Substitutions in a minibinder against a Diaphorina citri proteasome subunit

The binder covers a helical surface near the N-terminus of the target chain, where hydrophobic side chains lie among lysines and acidic residues. The target is the 26S proteasome non-ATPase regulatory subunit 1-like protein of Diaphorina citri, possibly a single domain of it. Every structure and every effect on binding described here is a computational prediction, not a measurement.

Target sequence: MIELKEFSLKKLNDIVDDFWPEVSEAIQKIEILHEDKGFPQYKLAALVASKVYFHLGSFSDSLQYALGAGDLFDVRNDTVYVKTIICKYSNIQIFRYSNVQIFRYSNSTKNFLS

Starting sequence of the 78-residue binder: QKLSSKNFSLEELKAAVSEFEESEEIFKKLEKKFEKAAKKGKLSKKHKKKFSKLKKKQKKLYKENIKYMIIILEYKDQ

Structure prediction before any mutation:
């Protein structure tokens, strides 16, 4: 059963950019898998959740789960998803006292939605 | 639609995964052939249209198999 769960998470991660509406219906179940640290693929569950929240435009939740994915979140990957997470993280560090203005200026979701 | 492991046996889930993998492998091989022919300018309009219909069928299979994958993720051992 663990092998089928691993296959399923890897497949969901591969296709989430195209099928995030369908995957989002089960987001709570994916979050529960991440919370189970005894599950060998709990970091991959975080990565899938991060990508779902990215497509939903919830960049704070997306960043939180990207951090939970540890080294599975590859900062060297030149994708809109990775760039968005890096931008959100950097803006929090630079503009933590002007959160409303930073949120509207730096996180226009229309520039990153496919 | 309700996602529940109570509706599916482990063997049914294994069979669904195996069928999906076979379909995916066949489609990926066809996709590569179409991409090579397109780069060489050797794709007819009829073949482009047929491949577009196959893409739509494969997209429907992905949506259906996402339901099985979620059921697998919920499946409690024993």
């Amino acid at each position: 059963m663990i092998e089928l769960k691993e296959f399923s998470l890897k497949k969901l991660n591969d296709i989430v950019d195209d099928f995030w509406p369908e995957v989002s219906e089960a987001i709570q179940k994916i979050e529960i898998l991440h919370e189970d640290k005894g599950f060998p693929q709990y970091k991959l569950a975080a990565l899938v959740a991060s990508k779902v929240y990215f497509h939903l435009g919830s960049f704070s939740d997306s960043l939180q789960y990207a951090l939970g994915a540890g080294d599975l979140f590859d900062v060297r990957n030149d994708t809109v998803y990775v760039k968005t997470i890096i931008c959100k993280y950097s803006n929090i560090q630079i503009f933590r006292y002007s959160n409303v203005q930073i949120f509207r200026y730096s996180n226009s979701t229309k520039n990153f939605l496919s | 639609q309700k996602l529940s492991s109570k509706n599916f046996s482990l063997e049914e889930l294994k069979a669904a995964v195996s069928e999906f993998e076979e379909s995916e492998e066949i489609f990926k091989k066809l996709e590569k052939k179409f991409e090579k022919a397109a780069k060489k300018g050797k794709l007819s309009k009829k073949h482009k249209k047929k491949f577009s219909k196959l893409k739509k069928k494969q997209k429907k299979l992905y949506k259906e198999n996402i339901k099985y994958m979620i059921i697998i993720l919920e499946y409690k051992d024993q």

The binder's first helix lies against target Met1, Leu4, Phe7 and Lys11. Its second helix runs from target Leu4 past Leu12, Ile15 and Phe19 to Lys29 and Leu33, and the loop after it reaches target Met1 and Lys5. Each trial makes substitutions in the binder and is compared with the parent sequence, meaning the best design up to that point.

Trial 1. Lys59Arg + Met69Phe alters the second helix, where Lys59 rests on target Phe19 and Met69 on target Ser8, Lys11 and Leu12. Computed binding goes up, and this becomes the parent sequence. Both new residues keep those partners. Binder Phe20 gains target Phe7 and Ile72 gains target Ser8, while Lys63 and Ile66 lose packing against target Glu22 and Val23, respectively. A rigid ring may fill the space beside target Leu12 better than methionine, although Arg59 could also contribute.

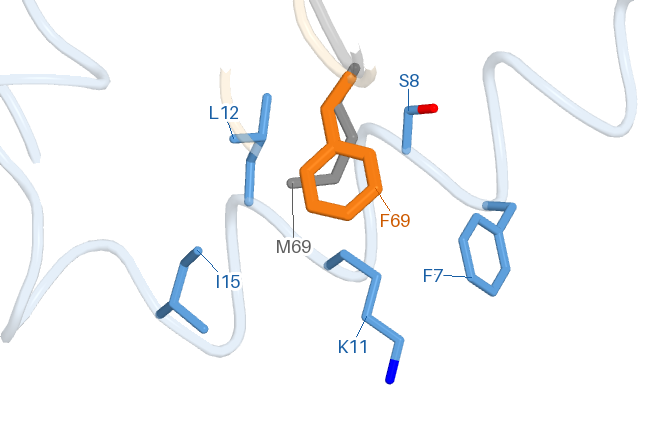
Met69Phe is shown with target Phe7, Ser8, Lys11, Leu12 and Ile15; in the close-ups the old side chain is gray, the new one orange and the target's residues blue. Here and below, any dashes link polar atoms that lie close in one sampled model; only those that persist from model to model count as bonds in the text.

Trial 2. Leu13Arg + Arg59Glu replaces a leucine that only grazes target Met1 and Leu4 and an arginine that lies on target Phe19. Computed binding goes down sharply, and no reliable bound structure emerges. Glu59 may be repelled by nearby target Asp18, or Arg13 may put a charge where the binder needs a nonpolar residue.

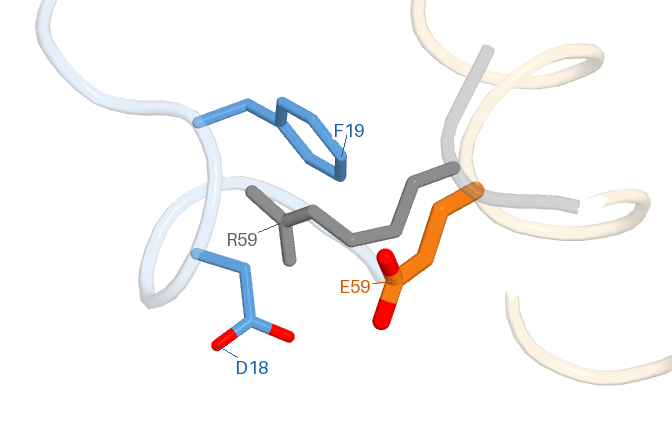
Arg59Glu is shown with target Asp18 and Phe19.

Trial 3. In Lys28Ala + Glu74Arg, the old lysine sits near the like charge of target Lys11, and the old glutamate forms a salt bridge with target Lys29. Computed binding stays about the same, so the parent sequence is retained. Ala28 has no stable contact, and Arg74 touches target Lys29 without a salt bridge. Either both interactions matter little, or removing a repulsion offsets losing an attraction.

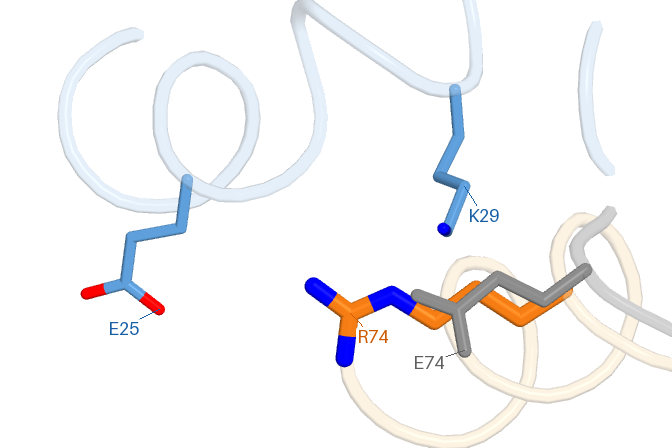
Glu74Arg is shown with target Glu25 and Lys29.

Trial 4. Glu21Trp + Phe69Gln changes the glutamate against target Phe7 and the ring against target Ser8, Lys11 and Leu12. Computed binding goes down by a large margin. Trp21 reaches target Phe7 and Lys11, and Gln69 hydrogen bonds to target Ser8 but leaves Lys11. Binder Phe20 loses both its partners, and Val17 loses target Leu4. The hydrogen bond probably cannot replace hydrophobic packing, and the tryptophan may also displace the first helix.

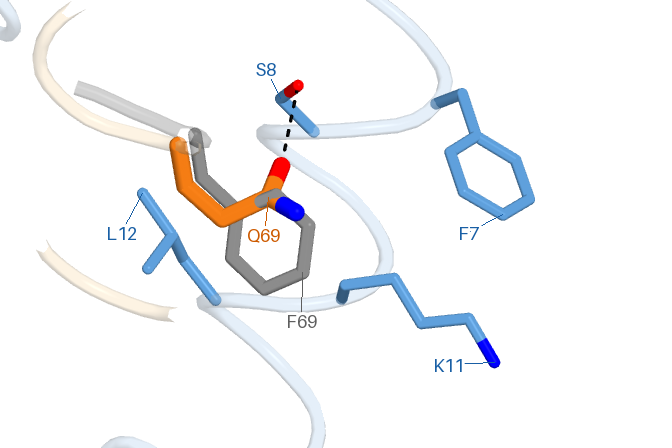
Phe69Gln is shown with target Phe7, Ser8, Lys11 and Leu12.

Trial 5. Phe20Tyr + Lys63Arg involves Phe20, which contacts target Phe7 and Lys11, and Lys63, which contacts target Phe19. Computed binding goes down. Tyr20 keeps the same neighbors, and Arg63 adds a salt bridge to target Glu22, so the contacts do not explain the loss. One possibility is that the tyrosine hydroxyl is costly to bury.

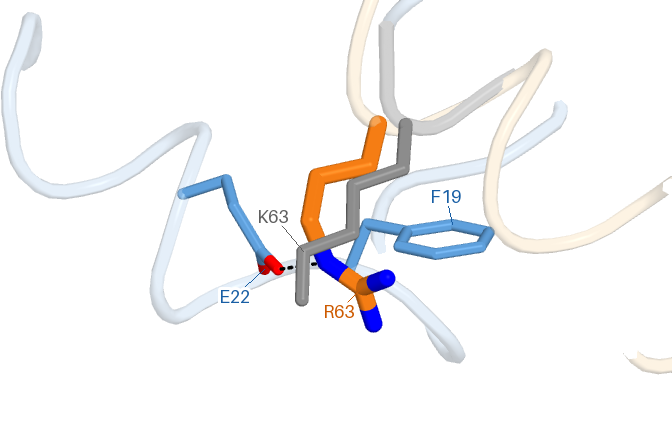
Lys63Arg is shown with target Phe19 and Glu22.

Trial 6. Lys63Tyr + Tyr75Phe replaces the lysine on target Phe19 and the loop tyrosine, which lies on target Met1 and makes a backbone hydrogen bond with target Lys5. There is little change in computed binding, and neither substitution is kept. Tyr63 and Phe75 preserve these contacts, and binder Leu73 gains target Leu12. The hydroxyl at 75 appears dispensable, and a ring at 63 seems to cover target Phe19 about as well as lysine does.

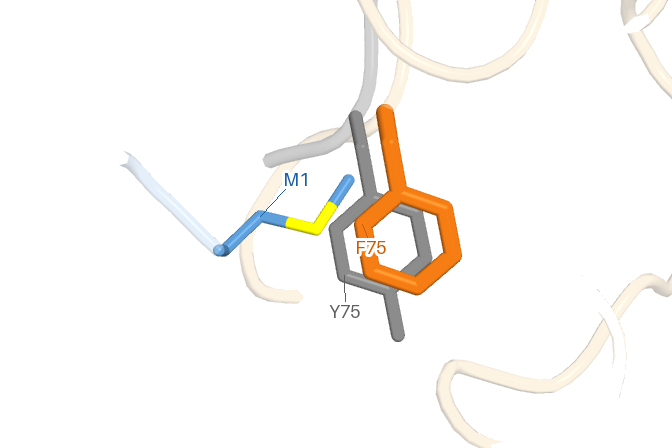
Tyr75Phe is shown with target Met1.

Trial 7. Before Glu21Leu + Leu73Tyr, Glu21 touches target Phe7 and Leu73 sits among target Lys5, Ser8, Leu9 and Leu33. With the pair in place, computed binding goes down. Tyr73 reaches target Phe39 and hydrogen bonds to the backbone of target Lys5 and Leu9. Leu21 stays on target Phe7, but binder Val17 and Phe20 lose that ring, and Lys14 loses target Leu4. The larger residue at 73 may shift the binder at the expense of first-helix packing, though Leu21 could share responsibility.

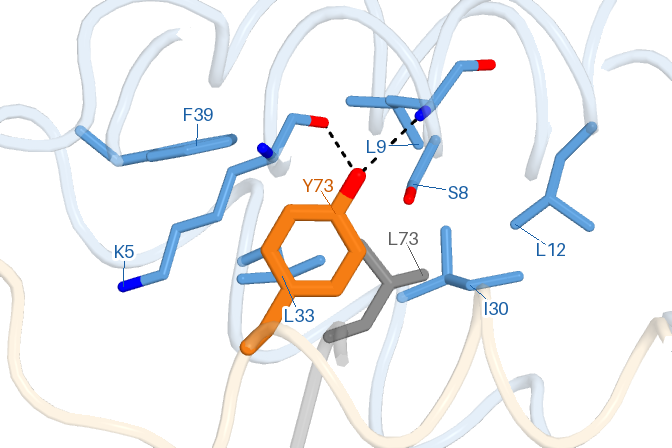
Leu73Tyr is shown with target Lys5, Ser8, Leu9, Leu12, Ile30, Leu33 and Phe39.

Trial 8. Leu73Ile + Asp77Pro changes the same leucine, along with a loop aspartate that touches target Met1. Computed binding holds roughly level, and the parent sequence stands. Ile73 trades target Lys5 and Ser8 for Leu12 while keeping Leu9 and Leu33, and Pro77 has no lasting contact. This hydrophobic patch seems to accept either aliphatic shape.

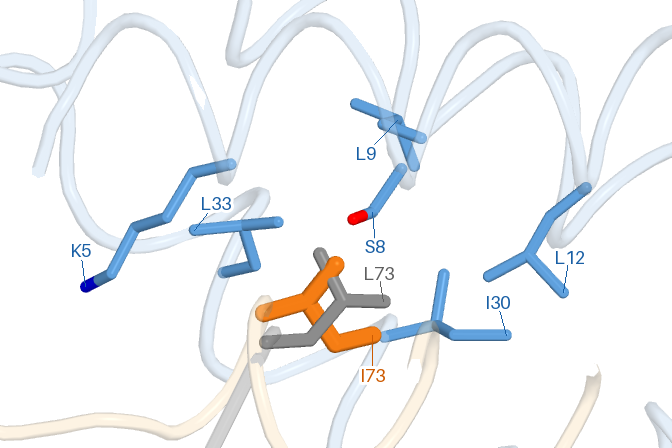
Leu73Ile is shown with target Lys5, Ser8, Leu9, Leu12, Ile30 and Leu33.

Trial 9. Lys14Glu + Val17Glu acts on the first helix, where both old residues contact target Leu4 and Val17 also meets target Phe7. Computed binding goes down. The glutamates touch the same residues, which suggests a chemical mismatch: a carboxylate against leucine and phenylalanine gives up water without gaining a polar partner.

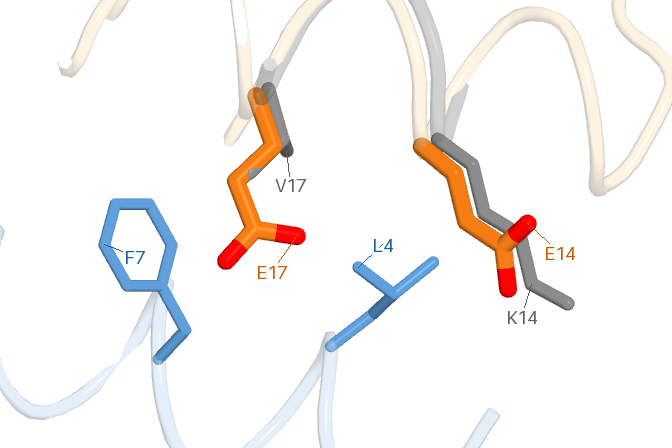
Val17Glu and Lys14Glu are shown with target Leu4 and Phe7.

Trial 10. Lys14Leu + Tyr75Asp replaces the lysine on target Leu4 and the tyrosine that engages target Met1 and Lys5. This pair sends computed binding down. Leu14 remains on target Leu4, Asp75 forms a salt bridge with target Lys5, and binder Arg59 hydrogen bonds to the backbone of target Asp18. However, the backbone bond at 75 disappears, and both Asp75 and binder Asp77 are out of contact with target Met1. Uncovering that methionine may cost more than the new polar contacts return.

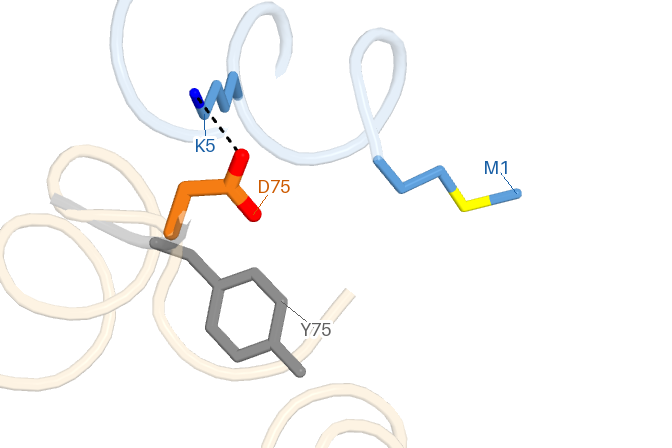
Tyr75Asp is shown with target Met1 and Lys5.

Trial 11. In Glu24Leu + Ile72Lys, the old glutamate forms a salt bridge with target Lys11, and the old isoleucine lies against target Leu4, Lys5 and Ser8. Computed binding goes down steeply, with no trustworthy placement of the binder. Leucine cannot form the salt bridge, and Lys72 would bring a positive charge beside target Leu4 and Lys5. Either could account for the loss.

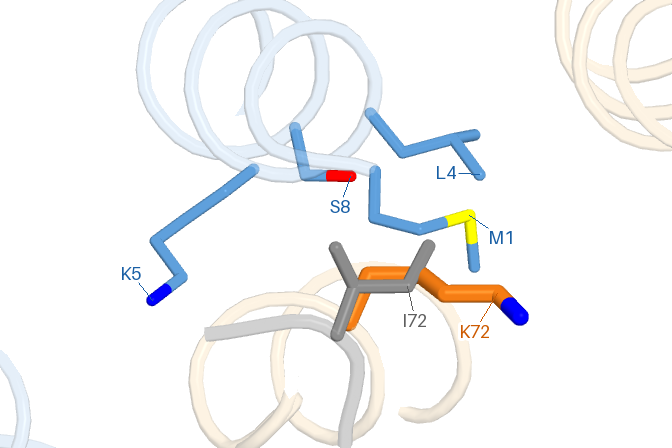
Ile72Lys is shown with target Met1, Leu4, Lys5 and Ser8.

Trial 12. Arg59Tyr + Ile72Val changes the arginine on target Phe19 and the isoleucine on target Leu4, Lys5 and Ser8. Computed binding barely moves, and the parent sequence is kept. Both replacements retain their partners, while binder Leu73 shifts from target Ser8 to Leu12. Position 59 apparently does not require a positive charge, and 72 tolerates a smaller hydrophobic residue.

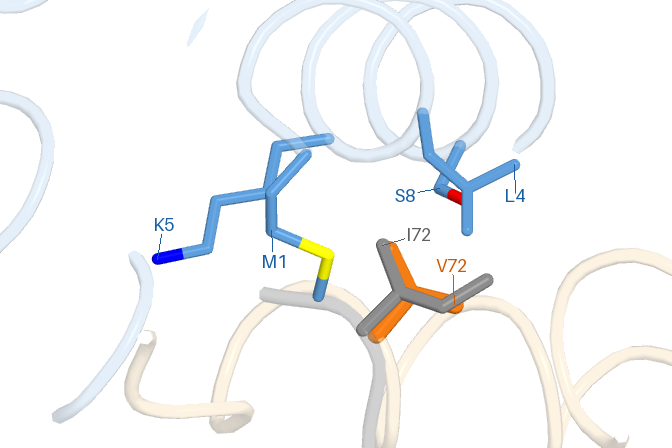
Ile72Val is shown with target Met1, Leu4, Lys5 and Ser8.

Trial 13. Val17Phe + Phe20Tyr alters two residues that share target Phe7, with Val17 also on target Leu4 and Phe20 on target Lys11. Computed binding goes far down, and the model finds no dependable binding arrangement. The loss exceeds that of trial 5, which also contains Tyr20, suggesting that a ring at 17 crowds this site.

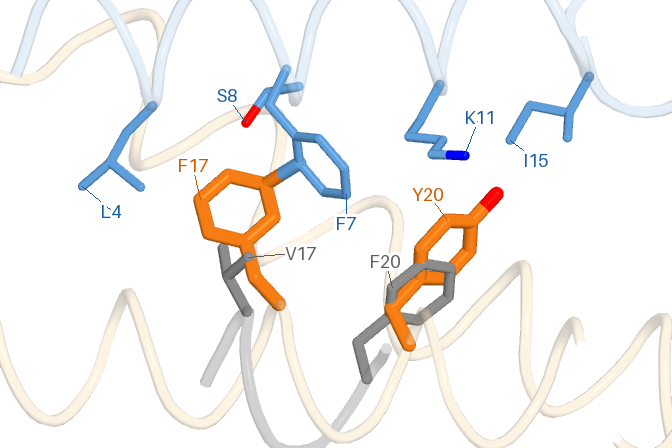
Val17Phe and Phe20Tyr are shown with target Leu4, Phe7, Ser8, Lys11 and Ile15.

Trial 14. Phe20Trp + Ile66Arg replaces the ring on target Phe7 and Lys11 and the isoleucine on target Ile15, Phe19 and Glu22. The result is a large drop in computed binding, with the binder's position left uncertain. Tryptophan may be too bulky, and Arg66 would put a charge into a mostly hydrophobic patch despite the nearby glutamate.

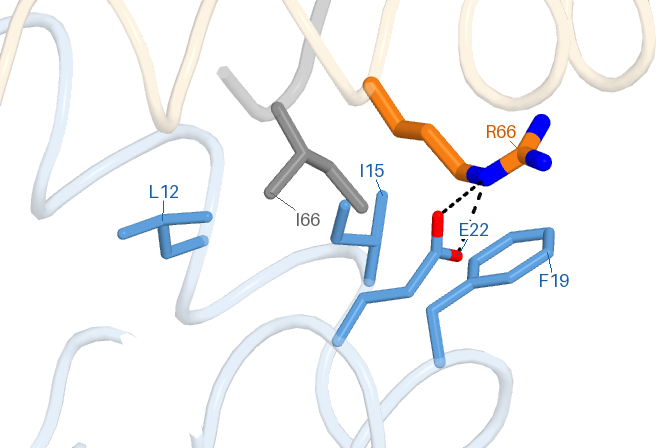
Ile66Arg is shown with target Leu12, Ile15, Phe19 and Glu22.

Trial 15. Val17Tyr + Ile66Met changes the valine on target Leu4 and Phe7 and the same isoleucine. Computed binding goes down heavily. Tyr17 keeps target Phe7 and hydrogen bonds to target Ser8 but leaves Leu4, while Met66 exchanges target Glu22 for Leu12 and Val23. Together with trial 13, this points to a poor fit for rings at 17, although the flexibility of methionine may add a cost.

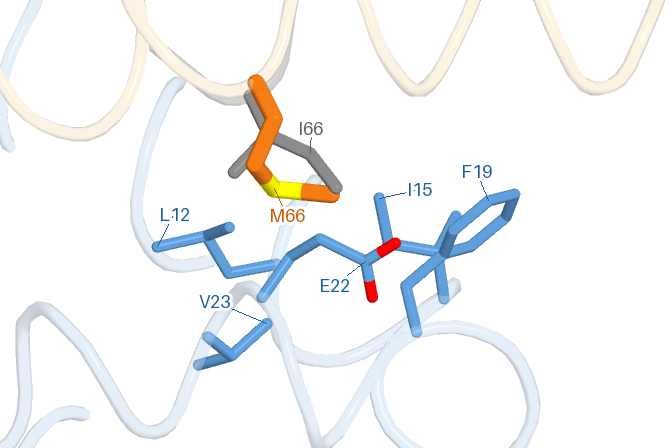
Ile66Met is shown with target Leu12, Ile15, Phe19, Glu22 and Val23.

Trial 16. Glu31Ile + Glu64Lys replaces a glutamate in each helix, neither in steady contact with the target. Computed binding goes up, and both substitutions enter the parent sequence. The new residues also stay clear of the target. Binder Phe69 gains target Phe7, Lys63 regains target Glu22, and Ile72 loses target Ser8. The cause is presumably indirect, perhaps better packing within the binder or less negative charge facing the target's acidic residues.

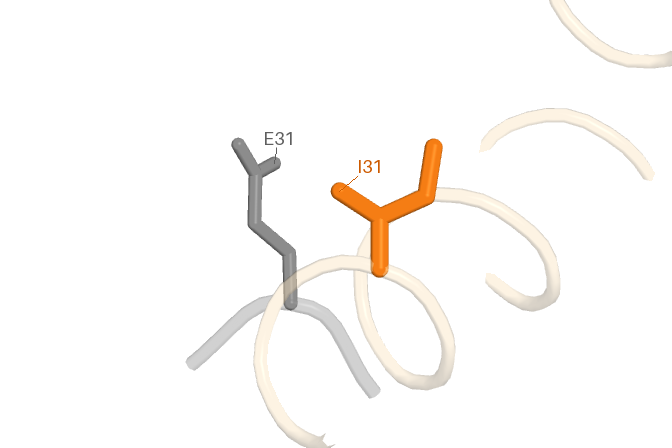
Glu31Ile is shown, with no target residue close enough to be drawn.

Trial 17. Lys2Arg + Tyr75Phe changes a loop lysine with no stable target contact and the tyrosine at target Met1 and Lys5. Computed binding is essentially unchanged, and the pair is not carried forward. Arg2 remains off the interface and Phe75 keeps the tyrosine's contacts, while binder Phe69 loses target Phe7. As in trial 6, the hydroxyl seems to add little.

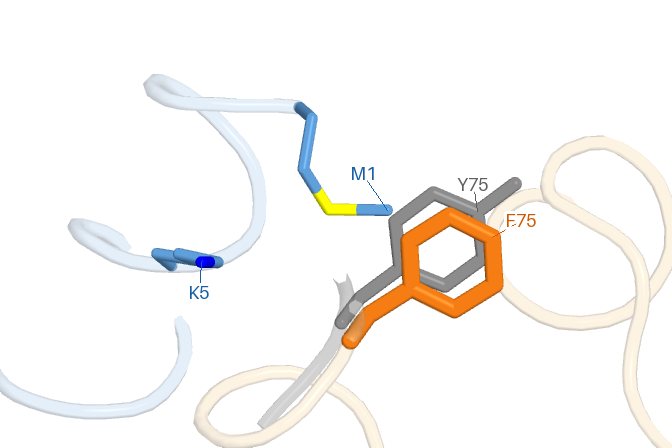
Tyr75Phe is shown with target Met1 and Lys5.

Trial 18. In Phe20Val + Lys63Met, the old ring lies on target Phe7 and Lys11, and the old lysine contacts target Phe19 and forms a salt bridge with target Glu22. Computed binding goes down. Val20 no longer holds any target contact, Met63 keeps its packing without the salt bridge, and binder Tyr62 loses target Ile15. Valine is probably too short, and the lost charge pair may contribute.

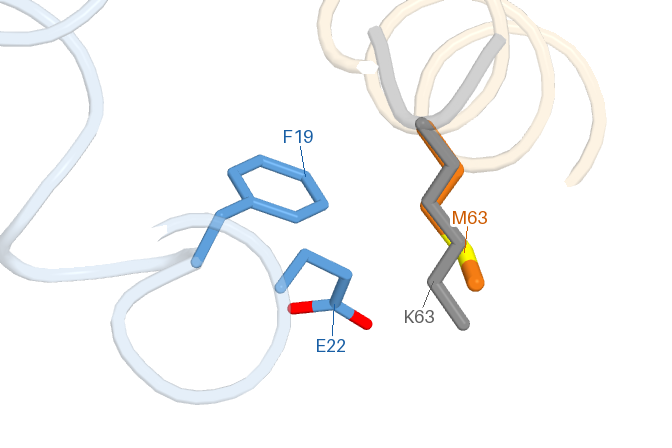
Lys63Met is shown with target Phe19 and Glu22.

The best design is that of trial 16, which carries Glu31Ile + Lys59Arg + Glu64Lys + Met69Phe. Its computed binding is far above that of the starting sequence, and its interface is predicted with confidence.

Final sequence: QKLSSKNFSLEELKAAVSEFEESEEIFKKLIKKFEKAAKKGKLSKKHKKKFSKLKKKQRKLYKKNIKYFIIILEYKDQ

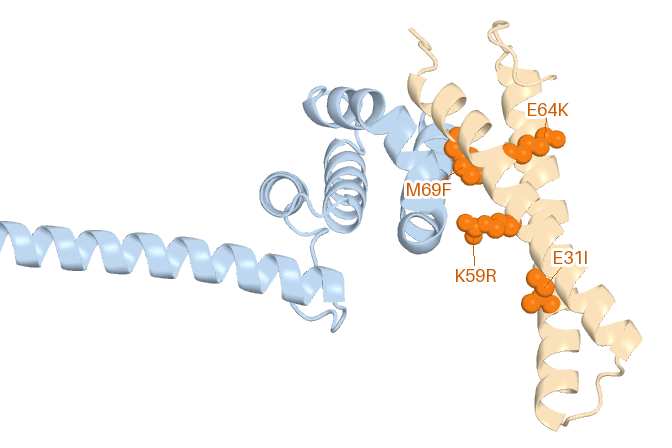
The whole final complex is shown with the target in pale blue, the binder in pale orange and the side chains that differ from the start as orange spheres.

The predictions favor a hydrophobic strip across both binder helices, though paired substitutions make each single-position preference an inference. On the first helix, they favor a small nonpolar residue such as Val17 against target Leu4 and Phe7, and Phe20 against target Phe7 and Lys11. On the second, they favor Ile66 on target Leu12, Ile15 and Phe19, Phe69 between target Phe7 and Leu12, isoleucine or valine at 72, and leucine or isoleucine at 73. In the loop, tyrosine or phenylalanine at 75 covers target Met1.

Around this strip, the favored design keeps Lys14 on target Leu4 and pairs Glu24 with target Lys11 and Lys63 with target Glu22. Positions 59 and 63 also accept tyrosine over target Phe19, and the salt bridge from Glu74 appears optional. Ile31 and Lys64 are favored as a pair despite lying off the interface. The predictions argue against rings or acids at 17, any of the tested replacements for Phe20, tyrosine at 73, acids at 59 or 75, and charged or polar residues at 66, 69 or 72. On this surface, a new hydrogen bond or salt bridge does not appear to repay lost hydrophobic packing.